# Antibody Fv variants against a Leptospira cyclic nucleotide-binding domain-containing protein

Target sequence: MNILEFMQNISTQVYLRGDVIFREGDPHDGSMYCVMSGMFAVTKRLPDGSQEIIKGLGPGEFFGELSLLTRRPRAMTISVVSTNARVGILRDDQFEKLARINTHFLFQLTKSTVEKLHRAEARLTELDKLLEEIKKDDEK

Starting Fv, numbered sequentially along each chain: VH: QVQLVQSGAEVKKPGSSVKVSCKASGYTPTLSEISWVRQAPGQGLEWIGGIMPGFDYTNYNAKFQGRVTITVDKSTTTAYMELSSLRSEDTAVYFCARLLFSADSSIFDVWGQGTTVTVSS VL: DIQMTQSPSSLSASVGDRVTITCKASQSISSKVAWYQQKPGKAPKFLIYAASTRASGVPDRFSGSGSGTDFTLTISSLQPEDFATYFCQQYYKDPYTFGQGTKLEIK

Co-folded model of the target and the binder:
Amino acid sequence: MNILEFMQNISTQVYLRGDVIFREGDPHDGSMYCVMSGMFAVTKRLPDGSQEIIKGLGPGEFFGELSLLTRRPRAMTISVVSTNARVGILRDDQFEKLARINTHFLFQLTKSTVEKLHRAEARLTELDKLLEEIKKDDEK
Amino acid sequence: QVQLVQSGAEVKKPGSSVKVSCKASGYTPTLSEISWVRQAPGQGLEWIGGIMPGFDYTNYNAKFQGRVTITVDKSTTTAYMELSSLRSEDTAVYFCARLLFSADSSIFDVWGQGTTVTVSS
Amino acid sequence: DIQMTQSPSSLSASVGDRVTITCKASQSISSKVAWYQQKPGKAPKFLIYAASTRASGVPDRFSGSGSGTDFTLTISSLQPEDFATYFCQQYYKDPYTFGQGTKLEIK
Repeated sequence: MNILEFMQNISTQVYLRGDVIFREGDPHDGSMYCVMSGMFAVTKRLPDGSQEIIKGLGPGEFFGELSLLTRRPRAMTISVVSTNARVGILRDDQFEKLARINTHFLFQLTKSTVEKLHRAEARLTELDKLLEEIKKDDEK
Repeated sequence: QVQLVQSGAEVKKPGSSVKVSCKASGYTPTLSEISWVRQAPGQGLEWIGGIMPGFDYTNYNAKFQGRVTITVDKSTTTAYMELSSLRSEDTAVYFCARLLFSADSSIFDVWGQGTTVTVSS
Repeated sequence: DIQMTQSPSSLSASVGDRVTITCKASQSISSKVAWYQQKPGKAPKFLIYAASTRASGVPDRFSGSGSGTDFTLTISSLQPEDFATYFCQQYYKDPYTFGQGTKLEIK
């Protein structure tokens, strides 16, 4: 059973372009999501109120797992960029059931988490470089 | 600051195609789309579609589906709109515009100067 | 498609007048309305979003109101530079659609 086939038997929700699934800072609600159709943007808020693009999400990808697993507020904003979109909604018990049925799901979730960690490390490296440039400017 | 500069005016015959360019300068990787909006003489504005360069994703107004192709060259940050099977009613000024997505709005905040396309026999 | 119907189609007014332009949506669109100003031969200029929030740099004389289906743009004291065509736009659902425009002329 593939991930999209499993999600056909789970609660789903349809969204329109520009809809926000959840915002950075929202309290956790015990849910994560699987993209069934459409395209989503993962963003973080910049100081000027615009949204920095982190990545896109398409069918078969997951989001909201960090809040579900850590019980912390949502780390990112998720919004619809396609004309419409559909998600499957997974609560704690449904996540556990999916994990038992399909170990490939756990592997994909782990890969996604490692990719997020790598991206965070790369951004820290960029920040360190900028700080070095600032220090050089100050020495003149 | 983002600026959008479009290609020059075009005169076309019915049944042909037109390809209009829109070069973006000062563009940053924010959640936004380079959209195309047209205005026929004495008429209102009509959204055609757009492309999100960061996602290689294109939205089209169903009215134009099958006749329009929107692309982007990421190396030059230039978007293109190609409209085929032209008719006289396609005569309009074609604008590119940045559609900026914020948390609670989707707005055309920066516009190109417009490109006049005239379709006549 | 959501139809946006503006009223009036044209309006004559003098400098210093207060004018009101309305926009009606064919279905409820919450507050997902923007307003634009367009001068002849120019691209539209963004004025207001979320029905009532002014864009940065837009003078206080421009205000917007409404929710659901009925929306209003008000210019409290017309200036010479305000004579233009005004459009509403919904961003509730694709395809995003515009009102037919209201031409504001000097009298």

All structures and binding effects here were predicted by modelling and scoring interfaces, and none was measured.

## The heavy-chain loops on the target's strands

The first design combined heavy-chain L31K/Y57F. L31 had rested on target T43 and I53, and Y57 on target S82. Predicted binding was weaker, so the starting Fv remained the template. No reliable pose emerged, but a charged lysine plausibly suited the nonpolar target I53 less than leucine did.

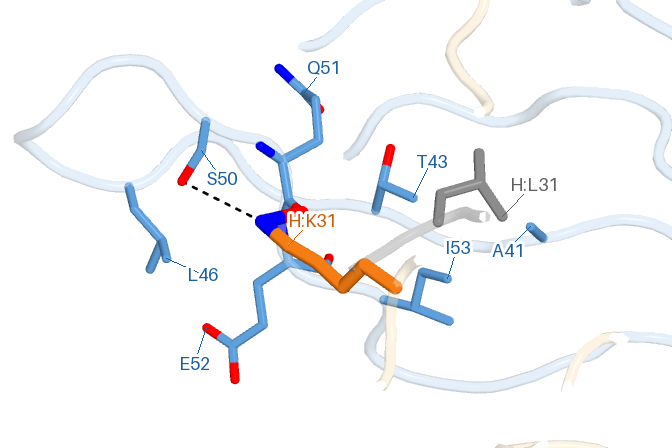
Heavy-chain L31K near target T43, Q51 and I53, with the old side chain gray, the new one orange and target residues blue. Dashes in these pictures mark polar contacts in a single prediction; the description keeps to bonds found in a majority of the models.

Next came heavy-chain F55D/F101W. F55 had covered target A41, I53, K55 and G56, while F101 lay against target R17. The pair was predicted to destabilize the complex severely and was dropped. The Fv could not be placed with confidence, perhaps because burying aspartate on a largely nonpolar patch is costly, although the bulkier tryptophan may have contributed.

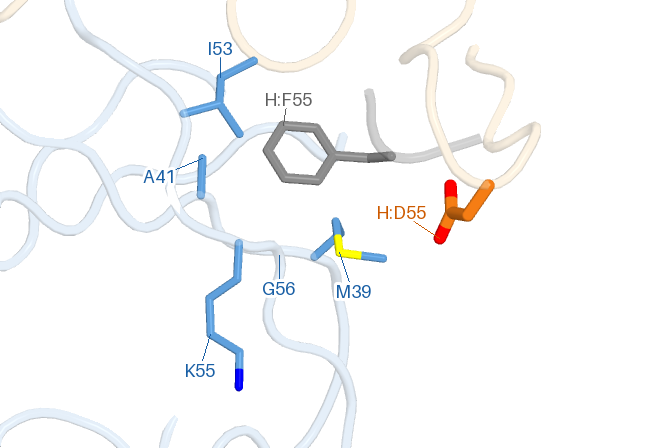
Heavy-chain F55D laid onto the template's pose, beside target A41, I53, K55 and G56.

Heavy-chain F55L/A103D changed the same phenylalanine and an alanine whose backbone hydrogen-bonded to target R23. Predicted binding was greatly improved, and this became the template. L55 contacted target A41, I53, K55 and V81, while D103 only grazed target R23. Leucine may have fitted the patch better, or aspartate may have complemented the nearby positive charge, but neither swap was tested alone.

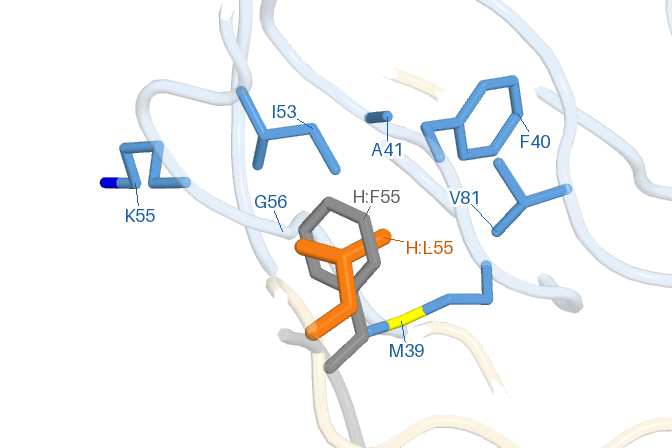
Heavy-chain F55L among target A41, I53, K55 and V81.

## Around target V81 and R17

Heavy-chain Y57H was paired with light-chain Y96L. Y57 had lain against target M39, V81 and S82, and Y96 had just brushed target R17. The design was superior by the score, and both swaps were carried forward. The new residues kept the same partners, so their own contacts did not explain the gain. Elsewhere, heavy-chain M52 reached target I53, and light-chain K93 regained a contact with target L16 lost in the previous design.

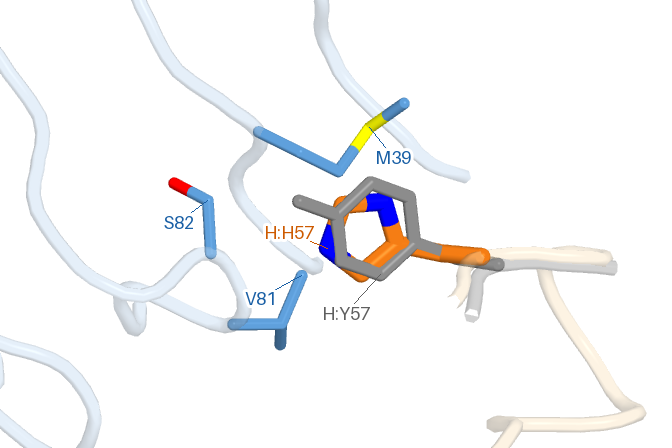
Heavy-chain Y57H beside target M39, V81 and S82.

Heavy-chain P29F/T30S/H57Y restored the tyrosine facing target M39, V81 and S82 and altered CDR-H1. There, P29 had shared a backbone hydrogen bond with target I53, and T30 had skimmed target S50, Q51 and I53. Predicted binding was sharply reduced, and the template was kept. Without a dependable pose the cause stayed unclear, though replacing a rigid proline with a bulky aromatic could have disturbed the loop.

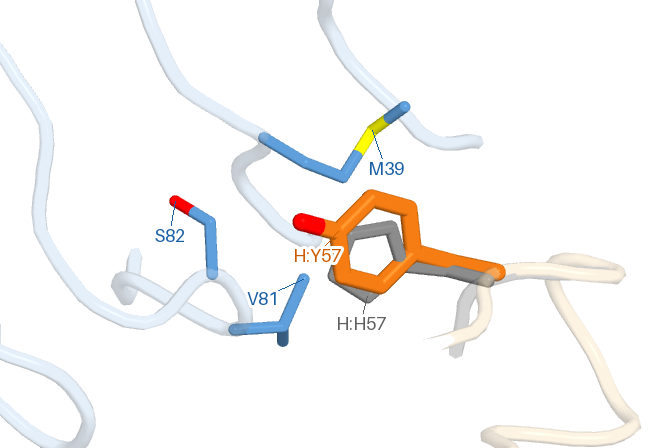
Heavy-chain H57Y with target M39, V81 and S82.

Heavy-chain D104P and light-chain D94L replaced two aspartates. D104 had formed a salt bridge with target R23, while D94 paired with target R17 and hydrogen-bonded to target T83. This design was far inferior by the score and was set aside. It gave no trustworthy pose, probably because neither replacement could balance an arginine's charge. Proline may also have distorted CDR-H3.

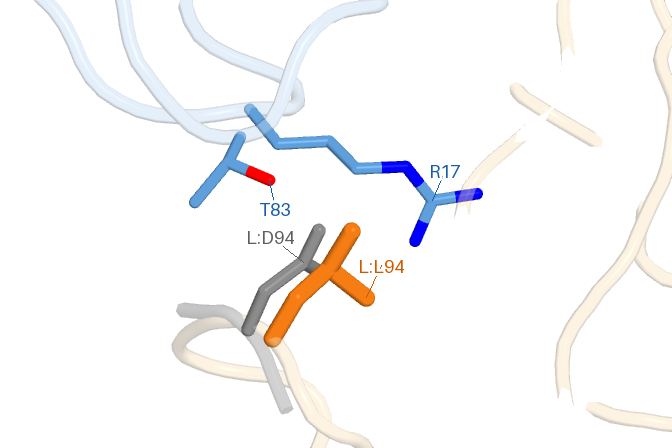
Light-chain D94L next to target R17 and T83.

Heavy-chain T30R/N59D/L100P followed. T30 had sat lightly against target S50, Q51 and I53, and L100 had no lasting target contact. N59 had touched target R17 and hydrogen-bonded to the backbone of target V81 and T83. The swaps were predicted to impair binding greatly and were discarded. D59 gained a salt bridge to target R17, but heavy-chain L31 lost its contact with target T43 and its backbone hydrogen bond to target Q51. Loosening CDR-H1 may have outweighed the new charge pair.

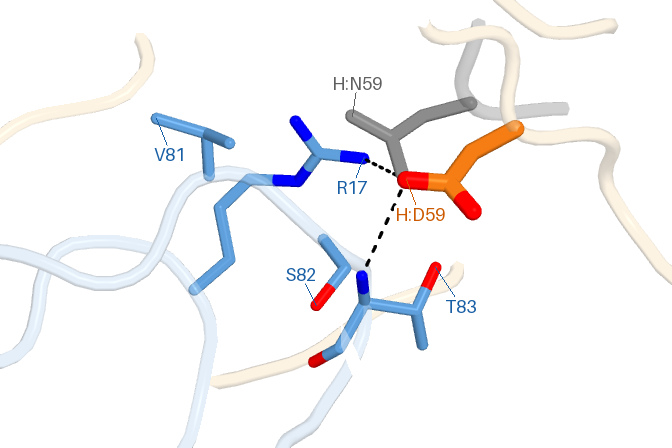
Heavy-chain N59D among target R17, V81, S82 and T83.

Heavy-chain H57T/F101R replaced the rings lying on target M39, V81 and S82 and on target R17 and G18, respectively. Predicted binding was much weaker, leaving the template in place. The Fv adopted a different pose, with T57 hydrogen-bonding to target Q108 and R101 meeting target N102 and H104. Lost ring packing and repulsion from target R17 could both have disfavored the original site.

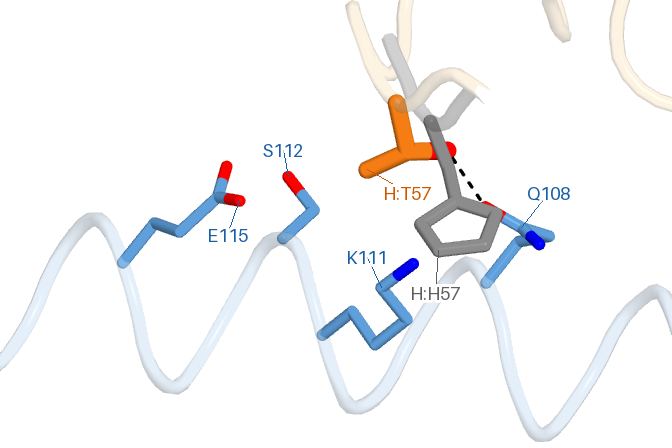
Heavy-chain H57T near target Q108, K111, S112 and E115, with the template laid onto the new pose.

## CDR-H2 and target I53

In heavy-chain G54M/L55Y, the glycine had scarcely reached target I53, and the leucine had covered target A41, I53, K55, G56 and V81. The pair was predicted to destabilize the complex strongly and was not kept. No convincing pose was found. Enlarging both neighbors may have crowded the patch.

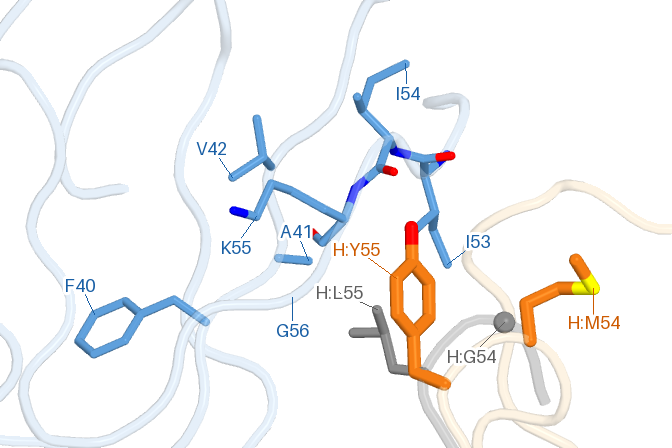
Heavy-chain G54M/L55Y laid onto the template's pose, near target A41, I53, K55 and G56.

Heavy-chain P29D/M52I/H57Y changed the proline backbone-bonded to target I53, the methionine touching target I53 and V81, and the histidine on target M39, V81 and S82. Predicted binding was essentially unchanged, so the template stayed. D29 preserved the backbone bond, I52 retained target V81, and Y57 kept the histidine's partners. This suggested that neither losing proline nor restoring tyrosine was enough to explain the P29F/T30S/H57Y result.

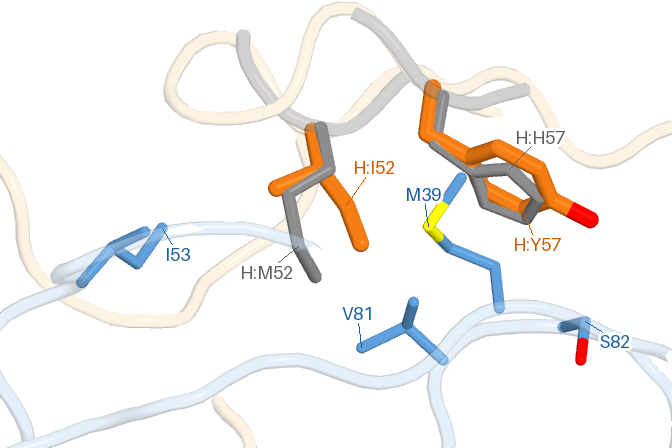
Heavy-chain M52I/H57Y with target M39, I53, V81 and S82.

## Target Q51 and the R17 loop

Heavy-chain T30L came with light-chain D94Q. T30 had grazed target S50, Q51 and I53, and D94 had engaged target R17 and T83. By the score the design was far inferior, and neither swap was retained. Its pose was uncertain, but neutral glutamine cannot form a salt bridge, so the result hinted, as D94L had, that the charge mattered.

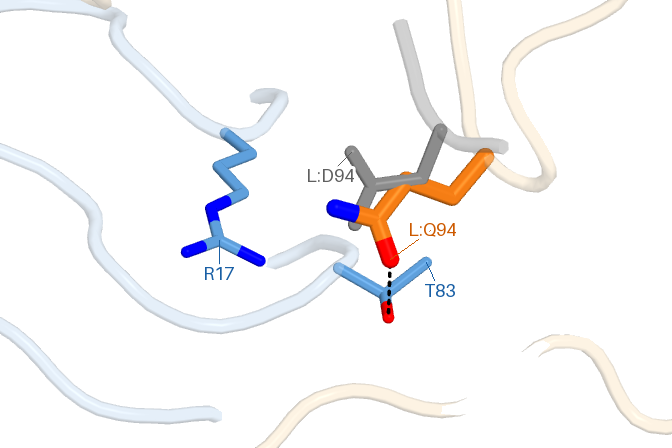
Light-chain D94Q beside target R17 and T83.

Heavy-chain M52I/G54Q/S106L was next. M52 had contacted target I53 and V81, G54 had brushed target I53, and S106 had no stable target partner. Predicted binding was stronger, and all three swaps entered the template. I52 kept target V81, Q54 lay against target I53, and L106 covered target R17 and G18. Heavy-chain T30 and H57 also gained hydrogen bonds to the backbones of target Q51 and V81, respectively. The larger side chains at 54 and 106 probably filled unused space, though no swap was isolated.

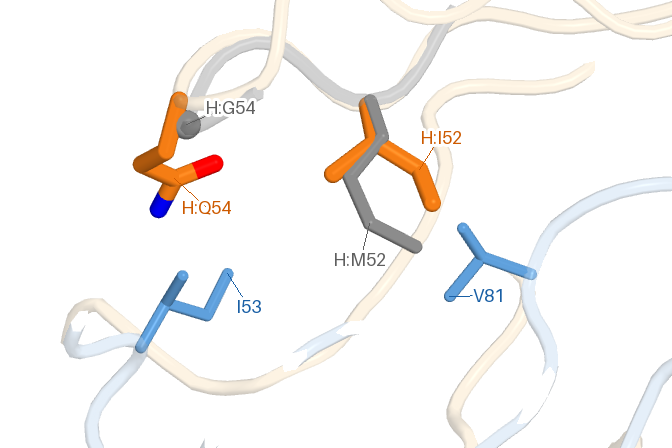
Heavy-chain M52I/G54Q against target I53 and V81.

Heavy-chain L106V and light-chain D94E shortened the residue on target R17 and G18 and lengthened the acid engaging target R17 and T83. They were predicted to impair binding and were dropped. E94 kept the salt bridge and hydrogen bond, but V106 only skimmed target G18, and heavy-chain W47 lost contact with target R17. Thinner packing around that arginine was a likely cause.

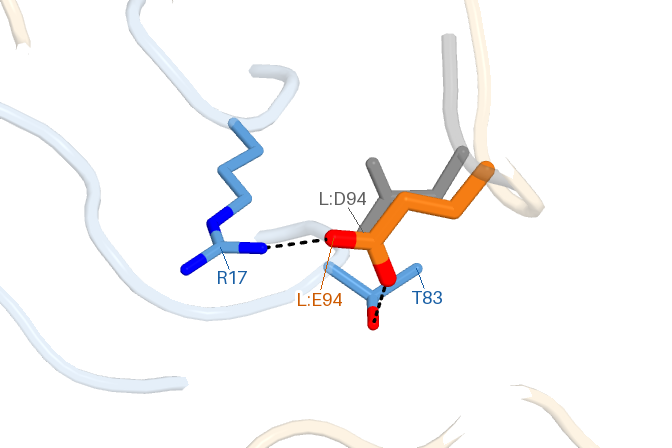
Light-chain D94E with target R17 and T83.

Heavy-chain T30V/L99G was combined with light-chain K32G. T30 had hydrogen-bonded to the target Q51 backbone, L99 had lightly touched target R17, and K32 had formed a salt bridge with target D19. Predicted binding was reduced, and the template stood. V30 lacked the hydroxyl for that hydrogen bond, neither glycine held a target contact, and heavy-chain L106 came off target R17 and G18. Any of these losses could have contributed.

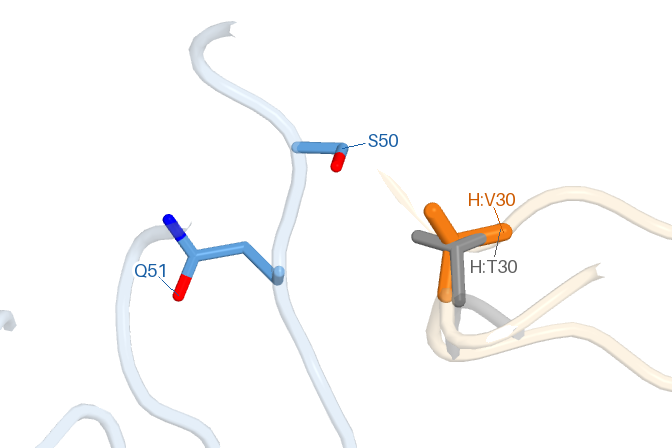
Heavy-chain T30V near target S50 and Q51.

## The whole interface

The best design carried heavy-chain M52I/G54Q/F55L/Y57H/A103D/S106L and light-chain Y96L, and its predicted binding was far stronger than that of the starting Fv.

Its sequence: VH: QVQLVQSGAEVKKPGSSVKVSCKASGYTPTLSEISWVRQAPGQGLEWIGGIIPQLDHTNYNAKFQGRVTITVDKSTTTAYMELSSLRSEDTAVYFCARLLFSDDSLIFDVWGQGTTVTVSS VL: DIQMTQSPSSLSASVGDRVTITCKASQSISSKVAWYQQKPGKAPKFLIYAASTRASGVPDRFSGSGSGTDFTLTISSLQPEDFATYFCQQYYKDPLTFGQGTKLEIK

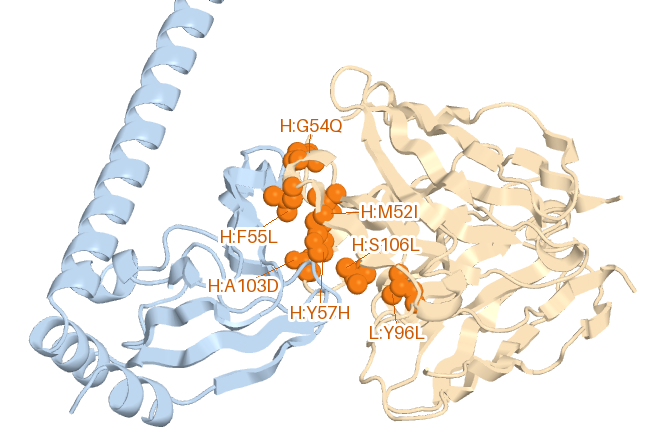
The final complex, with the target pale blue, the Fv pale orange and side chains that differ from the start as orange spheres.

On the target's A41, T43 and I53 surface, the predictions favored leucines at heavy-chain 31 and 55, with Q54 alongside and CDR-H1 hydrogen-bonded to the target Q51 backbone. Around target V81 they favored a nonpolar residue at heavy-chain 52, a ring such as histidine at 57, and asparagine at 59.

Target R17 was best served by acids at heavy-chain 33 (never varied) and light-chain 94, together with packing from heavy-chain W47, F101 and L106. Heavy-chain D104 and light-chain K32 complemented target R23 and D19.

Because swaps always came in groups, the cautions are inferences. The predictions argued against charge at heavy-chain 31, 55 or 101, bulky residues at both heavy-chain 54 and 55, a shorter side chain at heavy-chain 106, and removing the partners of the target's charged residues.